Biochemist: Which surface of the target, a bacterial GIY-YIG domain-containing protein, does this nanobody cover?

Target: MQNKGFVYILRSLKNNKFYIGSSSNLVTRFRQHQLGYVKATRYIRPLKLELFQEYSDINLARAIEQKLKKLKRKDYVENIIRDGSIAMGP

Starting nanobody: EVQVVESGGGLVQPGGSLRLSCAASGFSFATDPWFLGWYRQAPGNQHERVAIIVDDGNISYPDSVKGRFTISRDNAKNTGYLQMNSLKSEDTAVYYCATLIERSSDTVIVYWGQGTQVTVSS

The predicted pose of the binder on its target:
Amino acid sequence: MQNKGFVYILRSLKNNKFYIGSSSNLVTRFRQHQLGYVKATRYIRPLKLELFQEYSDINLARAIEQKLKKLKRKDYVENIIRDGSIAMGP
Amino acid sequence: EVQVVESGGGLVQPGGSLRLSCAASGFSFATDPWFLGWYRQAPGNQHERVAIIVDDGNISYPDSVKGRFTISRDNAKNTGYLQMNSLKSEDTAVYYCATLIERSSDTVIVYWGQGTQVTVSS
Repeated sequence: MQNKGFVYILRSLKNNKFYIGSSSNLVTRFRQHQLGYVKATRYIRPLKLELFQEYSDINLARAIEQKLKKLKRKDYVENIIRDGSIAMGP
Repeated sequence: EVQVVESGGGLVQPGGSLRLSCAASGFSFATDPWFLGWYRQAPGNQHERVAIIVDDGNISYPDSVKGRFTISRDNAKNTGYLQMNSLKSEDTAVYYCATLIERSSDTVIVYWGQGTQVTVSS
């Protein structure tokens, strides 16, 4: 059984910056963010879930996450949110 | 077993309105953790997000529908909704509701409905 993976994009309502992540259990992971258990987003809460996208396994999701993070382009993230999907492959 | 079923699609003129329903069973909007989304797919395109609501009340829309579409749910009826106003021809697609349900600490399942056709044409 292959675990599905999710790439997700959060927006901080405090400073309007984005956080990109991936997880095999997005329901639990998002709750951890909102409860302050994730150091990277703890102090920029509250957070808005802007988008998530399912991938066939977590390793693919992690590859997409890293590719998005390496681009370091807020405008590219804004385009993904505007378009409602992540079009890039691994 | 978790199931979601869409209804409310149809033919409507540009500028018109439709309300889509997503009837859920096998889990409870009132007591279970969940995400609910509406997606659409026109021929030759991949699925496009049109609305997401999280059980904490967080809601997101892409710019193409923001201000025209509204996602909501009625916990008592265990039903999600997508209110679509000011419809345009480019909104023509099959609309799907999808729910993301945690089944265990390591298992999350996405349940998709069968889809409902929305056609915006004069």

Structural biologist: It covers a hydrophobic patch of helix and strand, formed by target F6, L26, V27, F30, L49 and F52, with polar groups around the rim. Numbering is sequential along each chain, with no antibody scheme. The structures are computed rather than measured, so every effect on binding is a prediction.

Biochemist: Weaker or stronger: the binder with N58T, in CDR2?

Structural biologist: Weaker, by prediction. Binder N58 hydrogen-bonds to the backbone of target L47 and L49 and rests against K48. The variant has no reliable bound position, so the cause is uncertain. The starting design remains the incumbent, our best so far.

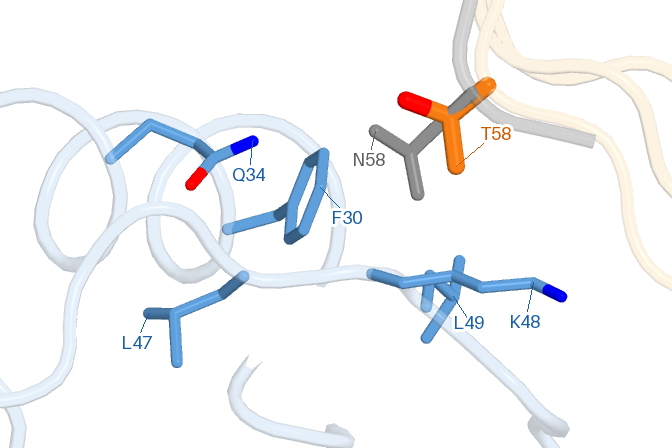
N58T near target L47, K48 and L49, with the old side chain gray, the new one orange and target residues blue. These views use one predicted model apiece and draw its polar contacts as dashes; the description keeps to bonds found in a majority of the models.

Biochemist: Predict the consequence of V108A, in CDR3, for target engagement.

Structural biologist: Probably much stronger engagement, and this becomes the incumbent. Valine touches target F6 and N25. Alanine gives up F6, keeps N25 and forms a backbone-to-backbone hydrogen bond with S24. Binder S104 and D106 gain backbone bonds to target N25 and S24, respectively. The smaller side chain seems to let the loop settle closer.

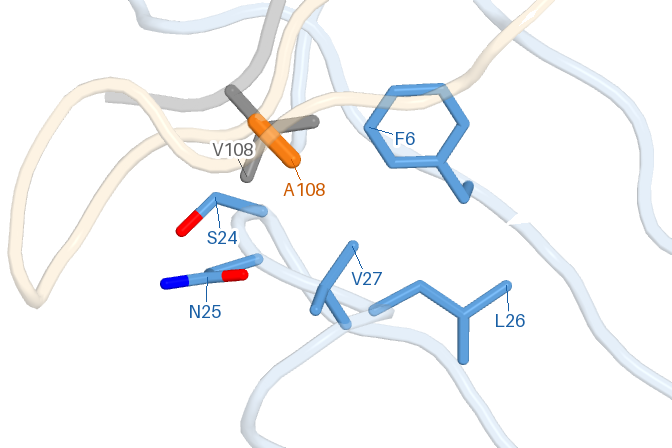
V108A beside target F6, S24 and N25.

Biochemist: Is F35I, in CDR1, predicted to strengthen or weaken binding?

Structural biologist: Predicted to strengthen it, so it carries forward. Isoleucine retains phenylalanine's contacts with target L26, V27, L49 and F52, but not F30. Binder N58 now meets target F30 and binder I52 reaches target L51, while binder D63 leaves target R82. A less bulky hydrophobic residue may help its neighbours fit.

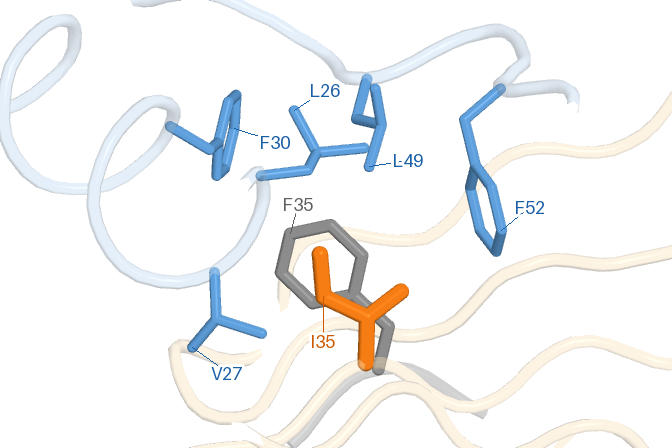
F35I among target L26, V27, F30, L49 and F52.

Biochemist: Does the N58Y variant represent an improvement in binding?

Structural biologist: No; predicted binding is neither better nor worse, and the incumbent stays. Tyrosine exchanges asparagine's hydrogen bonds and its contacts with target F30 and K48 for packing against L13 and P46. Binder R49 gains a salt bridge to target E50, and binder I52 meets target L49, perhaps offsetting the losses.

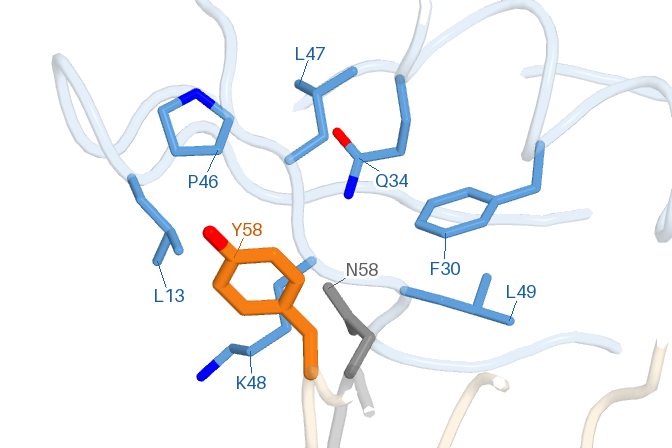
N58Y with target L13, F30 and P46 through L49.

Biochemist: Is D55S, in CDR2, an upgrade over the incumbent?

Structural biologist: No, it's a predicted sideways move and isn't kept. Aspartate forms a salt bridge with target R31, whereas serine makes no lasting contact. That charge pair apparently contributes little overall, as often happens where water competes for both partners.

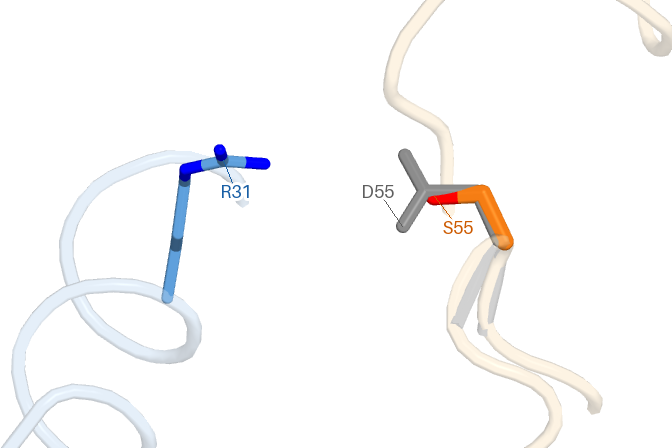
D55S beside target R31.

Biochemist: Weaker or stronger with S105I, in CDR3?

Structural biologist: Neither, as modelled, so serine stays. Both residues hydrogen-bond to target N25 through their own backbone, which probably explains why the side chain matters little.

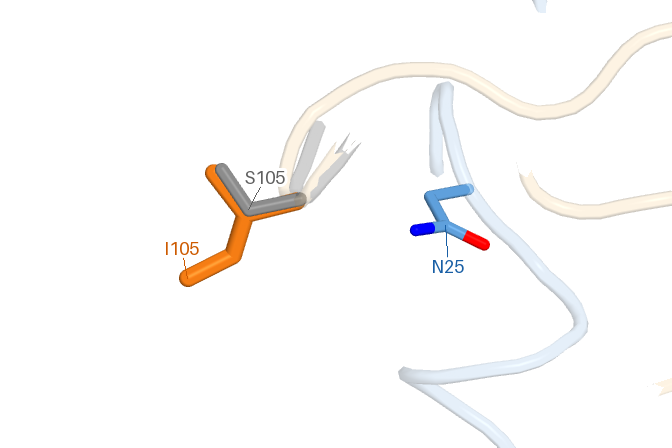
S105I beside target N25.

Biochemist: What should D106T, next door, do to engagement?

Structural biologist: Probably nothing, and the incumbent stands. Threonine preserves aspartate's backbone hydrogen bond to target S24. Elsewhere, binder S60 loses its bond to the backbone of target E50, with no evident cost.

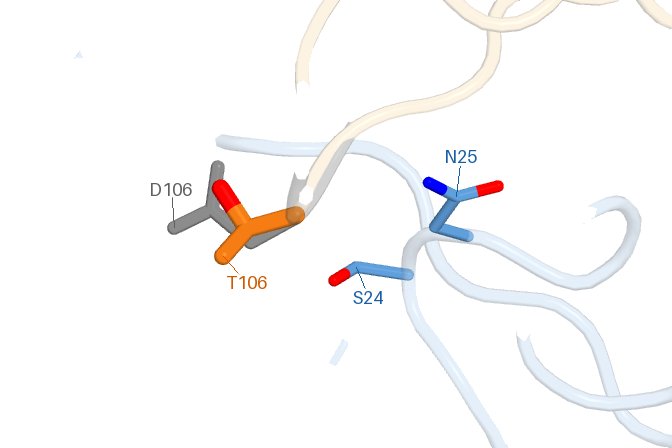
D106T near target S24 and N25.

Biochemist: Is the N58E variant predicted to strengthen or weaken binding?

Structural biologist: Predicted to weaken it, so it is dropped. Asparagine's packing and its bonds to the target backbone disappear, and glutamate only grazes target L13, L47 and K48. No salt bridge with K48 forms, so the new charge may bring nothing to offset the loss.

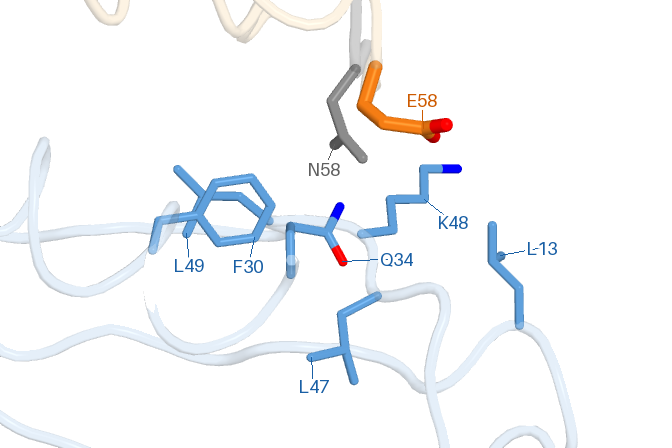
N58E near target L13, L47, K48 and L49.

Biochemist: Does N58T represent an improvement on the present incumbent?

Structural biologist: Yes, a predicted improvement, and it is kept. Threonine stays against target K48 but loses F30 and the bonds to L47 and L49. Binder R49 gains the salt bridge to target E50, and binder I52 contacts target L49. Meanwhile, binder S60 loses its bond to the target E50 backbone, and binder L100 leaves target F52.

The same gains accompany N58Y without benefit, so the contacts don't fully explain this. Since N58T fares worse in the starting design, its effect appears to depend on V108A, F35I or both.

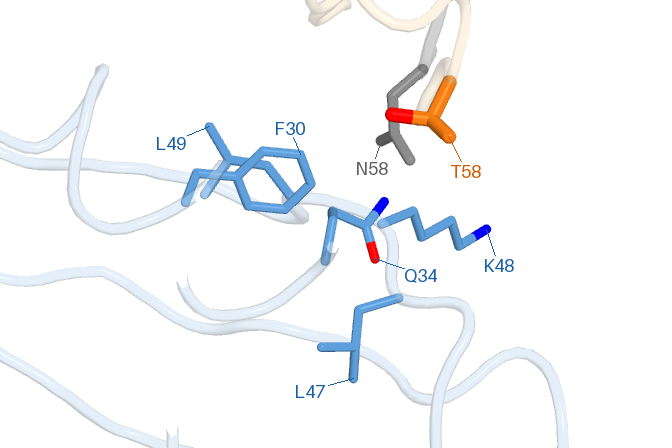
N58T with target F30, L47, K48 and L49.

Biochemist: Is A108V an upgrade over this incumbent?

Structural biologist: No, it's a large predicted downgrade, so alanine stays. Valine lies against target F6, N25 and V27, but alanine's backbone bond to S24 is gone. Binder L100 and E102 both lose target V27, although L100 regains target F52. This supports the idea that the loop needs a small residue here.

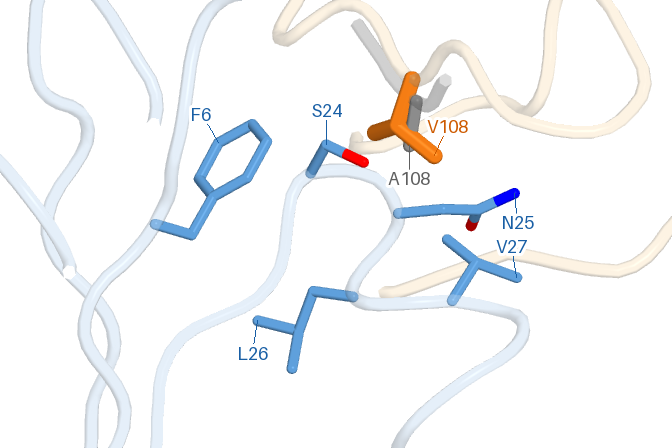
A108V beside target F6, S24, N25 and V27.

Biochemist: Weaker or stronger: the binder with I35K?

Structural biologist: Far weaker, by prediction, and it is discarded. Isoleucine nestles among target L26, V27, L49 and F52, while the lysine variant has no convincing docked arrangement. Burying a charge among those nonpolar side chains is probably too costly.

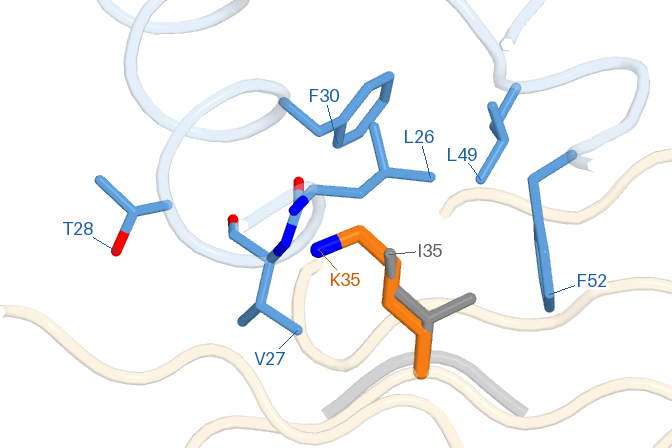
I35K laid onto the earlier design's pose, with target L26, V27, L49 and F52.

Biochemist: Predict the consequence of V110D, in CDR3.

Structural biologist: Probably much weaker engagement, so valine stays. It contacts target F6 and E54, and with aspartate the binder cannot be placed reliably. A carboxylate would plausibly suit the aromatic ring poorly and repel the glutamate.

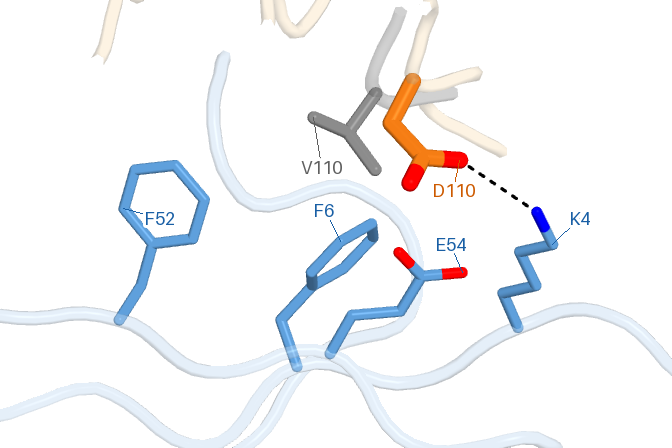
V110D near target K4, F6, F52 and E54.

Biochemist: Is T31S, in CDR1, expected to strengthen or weaken binding?

Structural biologist: Neither; predicted binding stays about the same, and threonine remains. Neither residue touches the target consistently, so removing a methyl group presumably disturbs little.

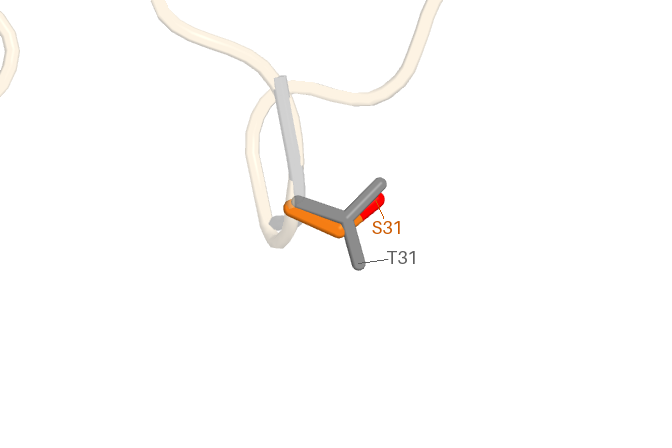
T31S, with no target residue close enough to draw.

Biochemist: Does L100V, in CDR3, improve binding?

Structural biologist: No; computed binding is no better or worse, so leucine stays. It touches target F6, L26 and V27. Valine trades L26 for F52, and binder A108 picks up target F6. Either aliphatic side chain seems to cover this patch adequately.

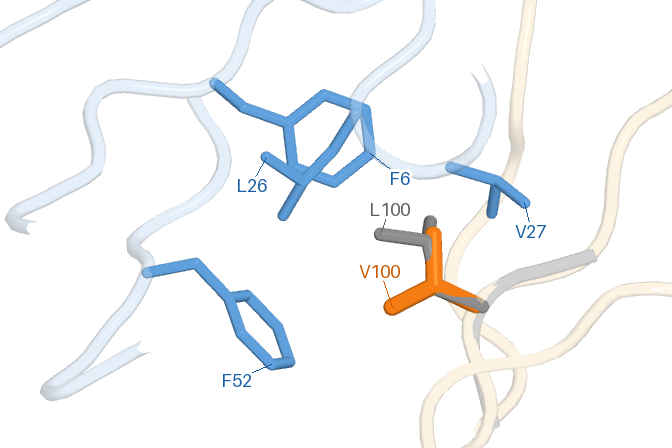
L100V among target F6, L26, V27 and F52.

Biochemist: Is S60Y, in CDR2, an upgrade?

Structural biologist: No, it's a steep predicted downgrade, and the incumbent holds. Serine hydrogen-bonds to target E50, whereas the tyrosine variant yields no trustworthy complex. The ring may be too large to fit against the target strand, though there are no dependable contacts to confirm that.

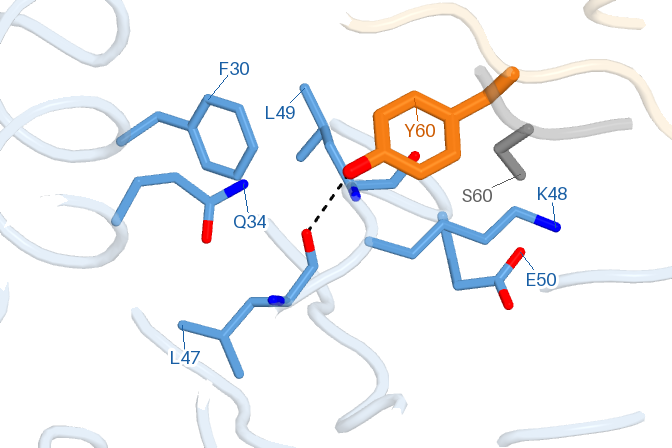
S60Y near target K48, L49 and E50.

Biochemist: Weaker or stronger with L100Y?

Structural biologist: Much weaker, as modelled, so it isn't kept. Tyrosine retains leucine's contacts with target F6, L26 and V27, adds F52 and hydrogen-bonds to the L26 backbone. Binder P33 reaches target V27, and binder E102 bonds to the backbone of target V27 and T28.

However, binder Y39 and D56 lose their respective hydrogen bonds to the target F52 backbone and Q34, and binder I52 leaves target L51. The larger ring may shift the binder, gaining local contacts at the expense of others.

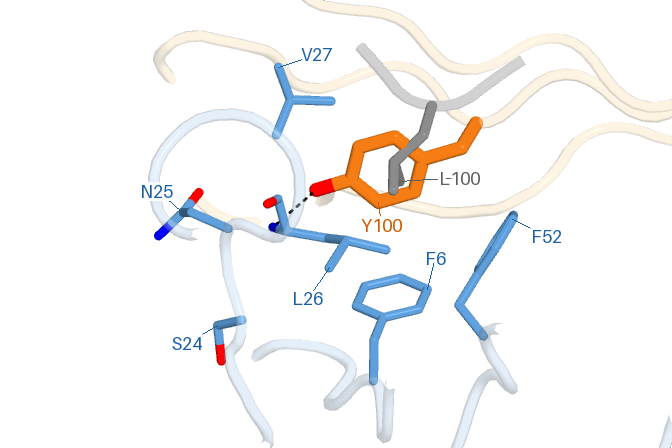
L100Y among target F6, L26, V27 and F52.

Biochemist: Which variant ranks best overall?

Structural biologist: The one combining F35I, N58T and V108A. It is predicted to bind far better than the starting design, with a confidently modelled interface.

Its sequence: EVQVVESGGGLVQPGGSLRLSCAASGFSFATDPWILGWYRQAPGNQHERVAIIVDDGTISYPDSVKGRFTISRDNAKNTGYLQMNSLKSEDTAVYYCATLIERSSDTAIVYWGQGTQVTVSS

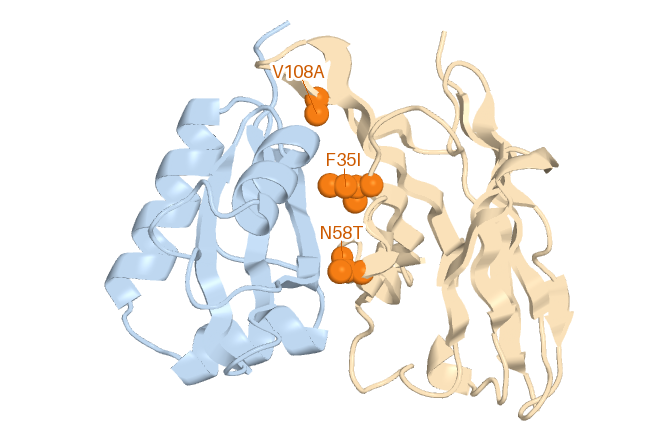
The final complex, with the target pale blue, the binder pale orange and side chains that differ from the start as orange spheres.

Biochemist: What does this target want from a binder?

Structural biologist: The predictions favor moderately sized aliphatic side chains over the hydrophobic patch: isoleucine at binder position 35, leucine or valine at 100, and valine at 110. They favor small alanine at 108, apparently so the CDR3 backbone can bond to target S24 and N25. Along the target strand, they prefer serine at binder 60 and, once I35 and A108 are present, threonine at 58.

Binder Y39, Q46, R49, D56 and E102 supply further polar contacts, and I52 and V54 add packing, though no variant tests them directly. Binder positions 31, 55, 105 and 106 tolerate the changes tried. The predictions argue against lysine at 35, glutamate at 58, aspartate at 110, tyrosine at 60 or 100, and even the modest bulk of valine at 108.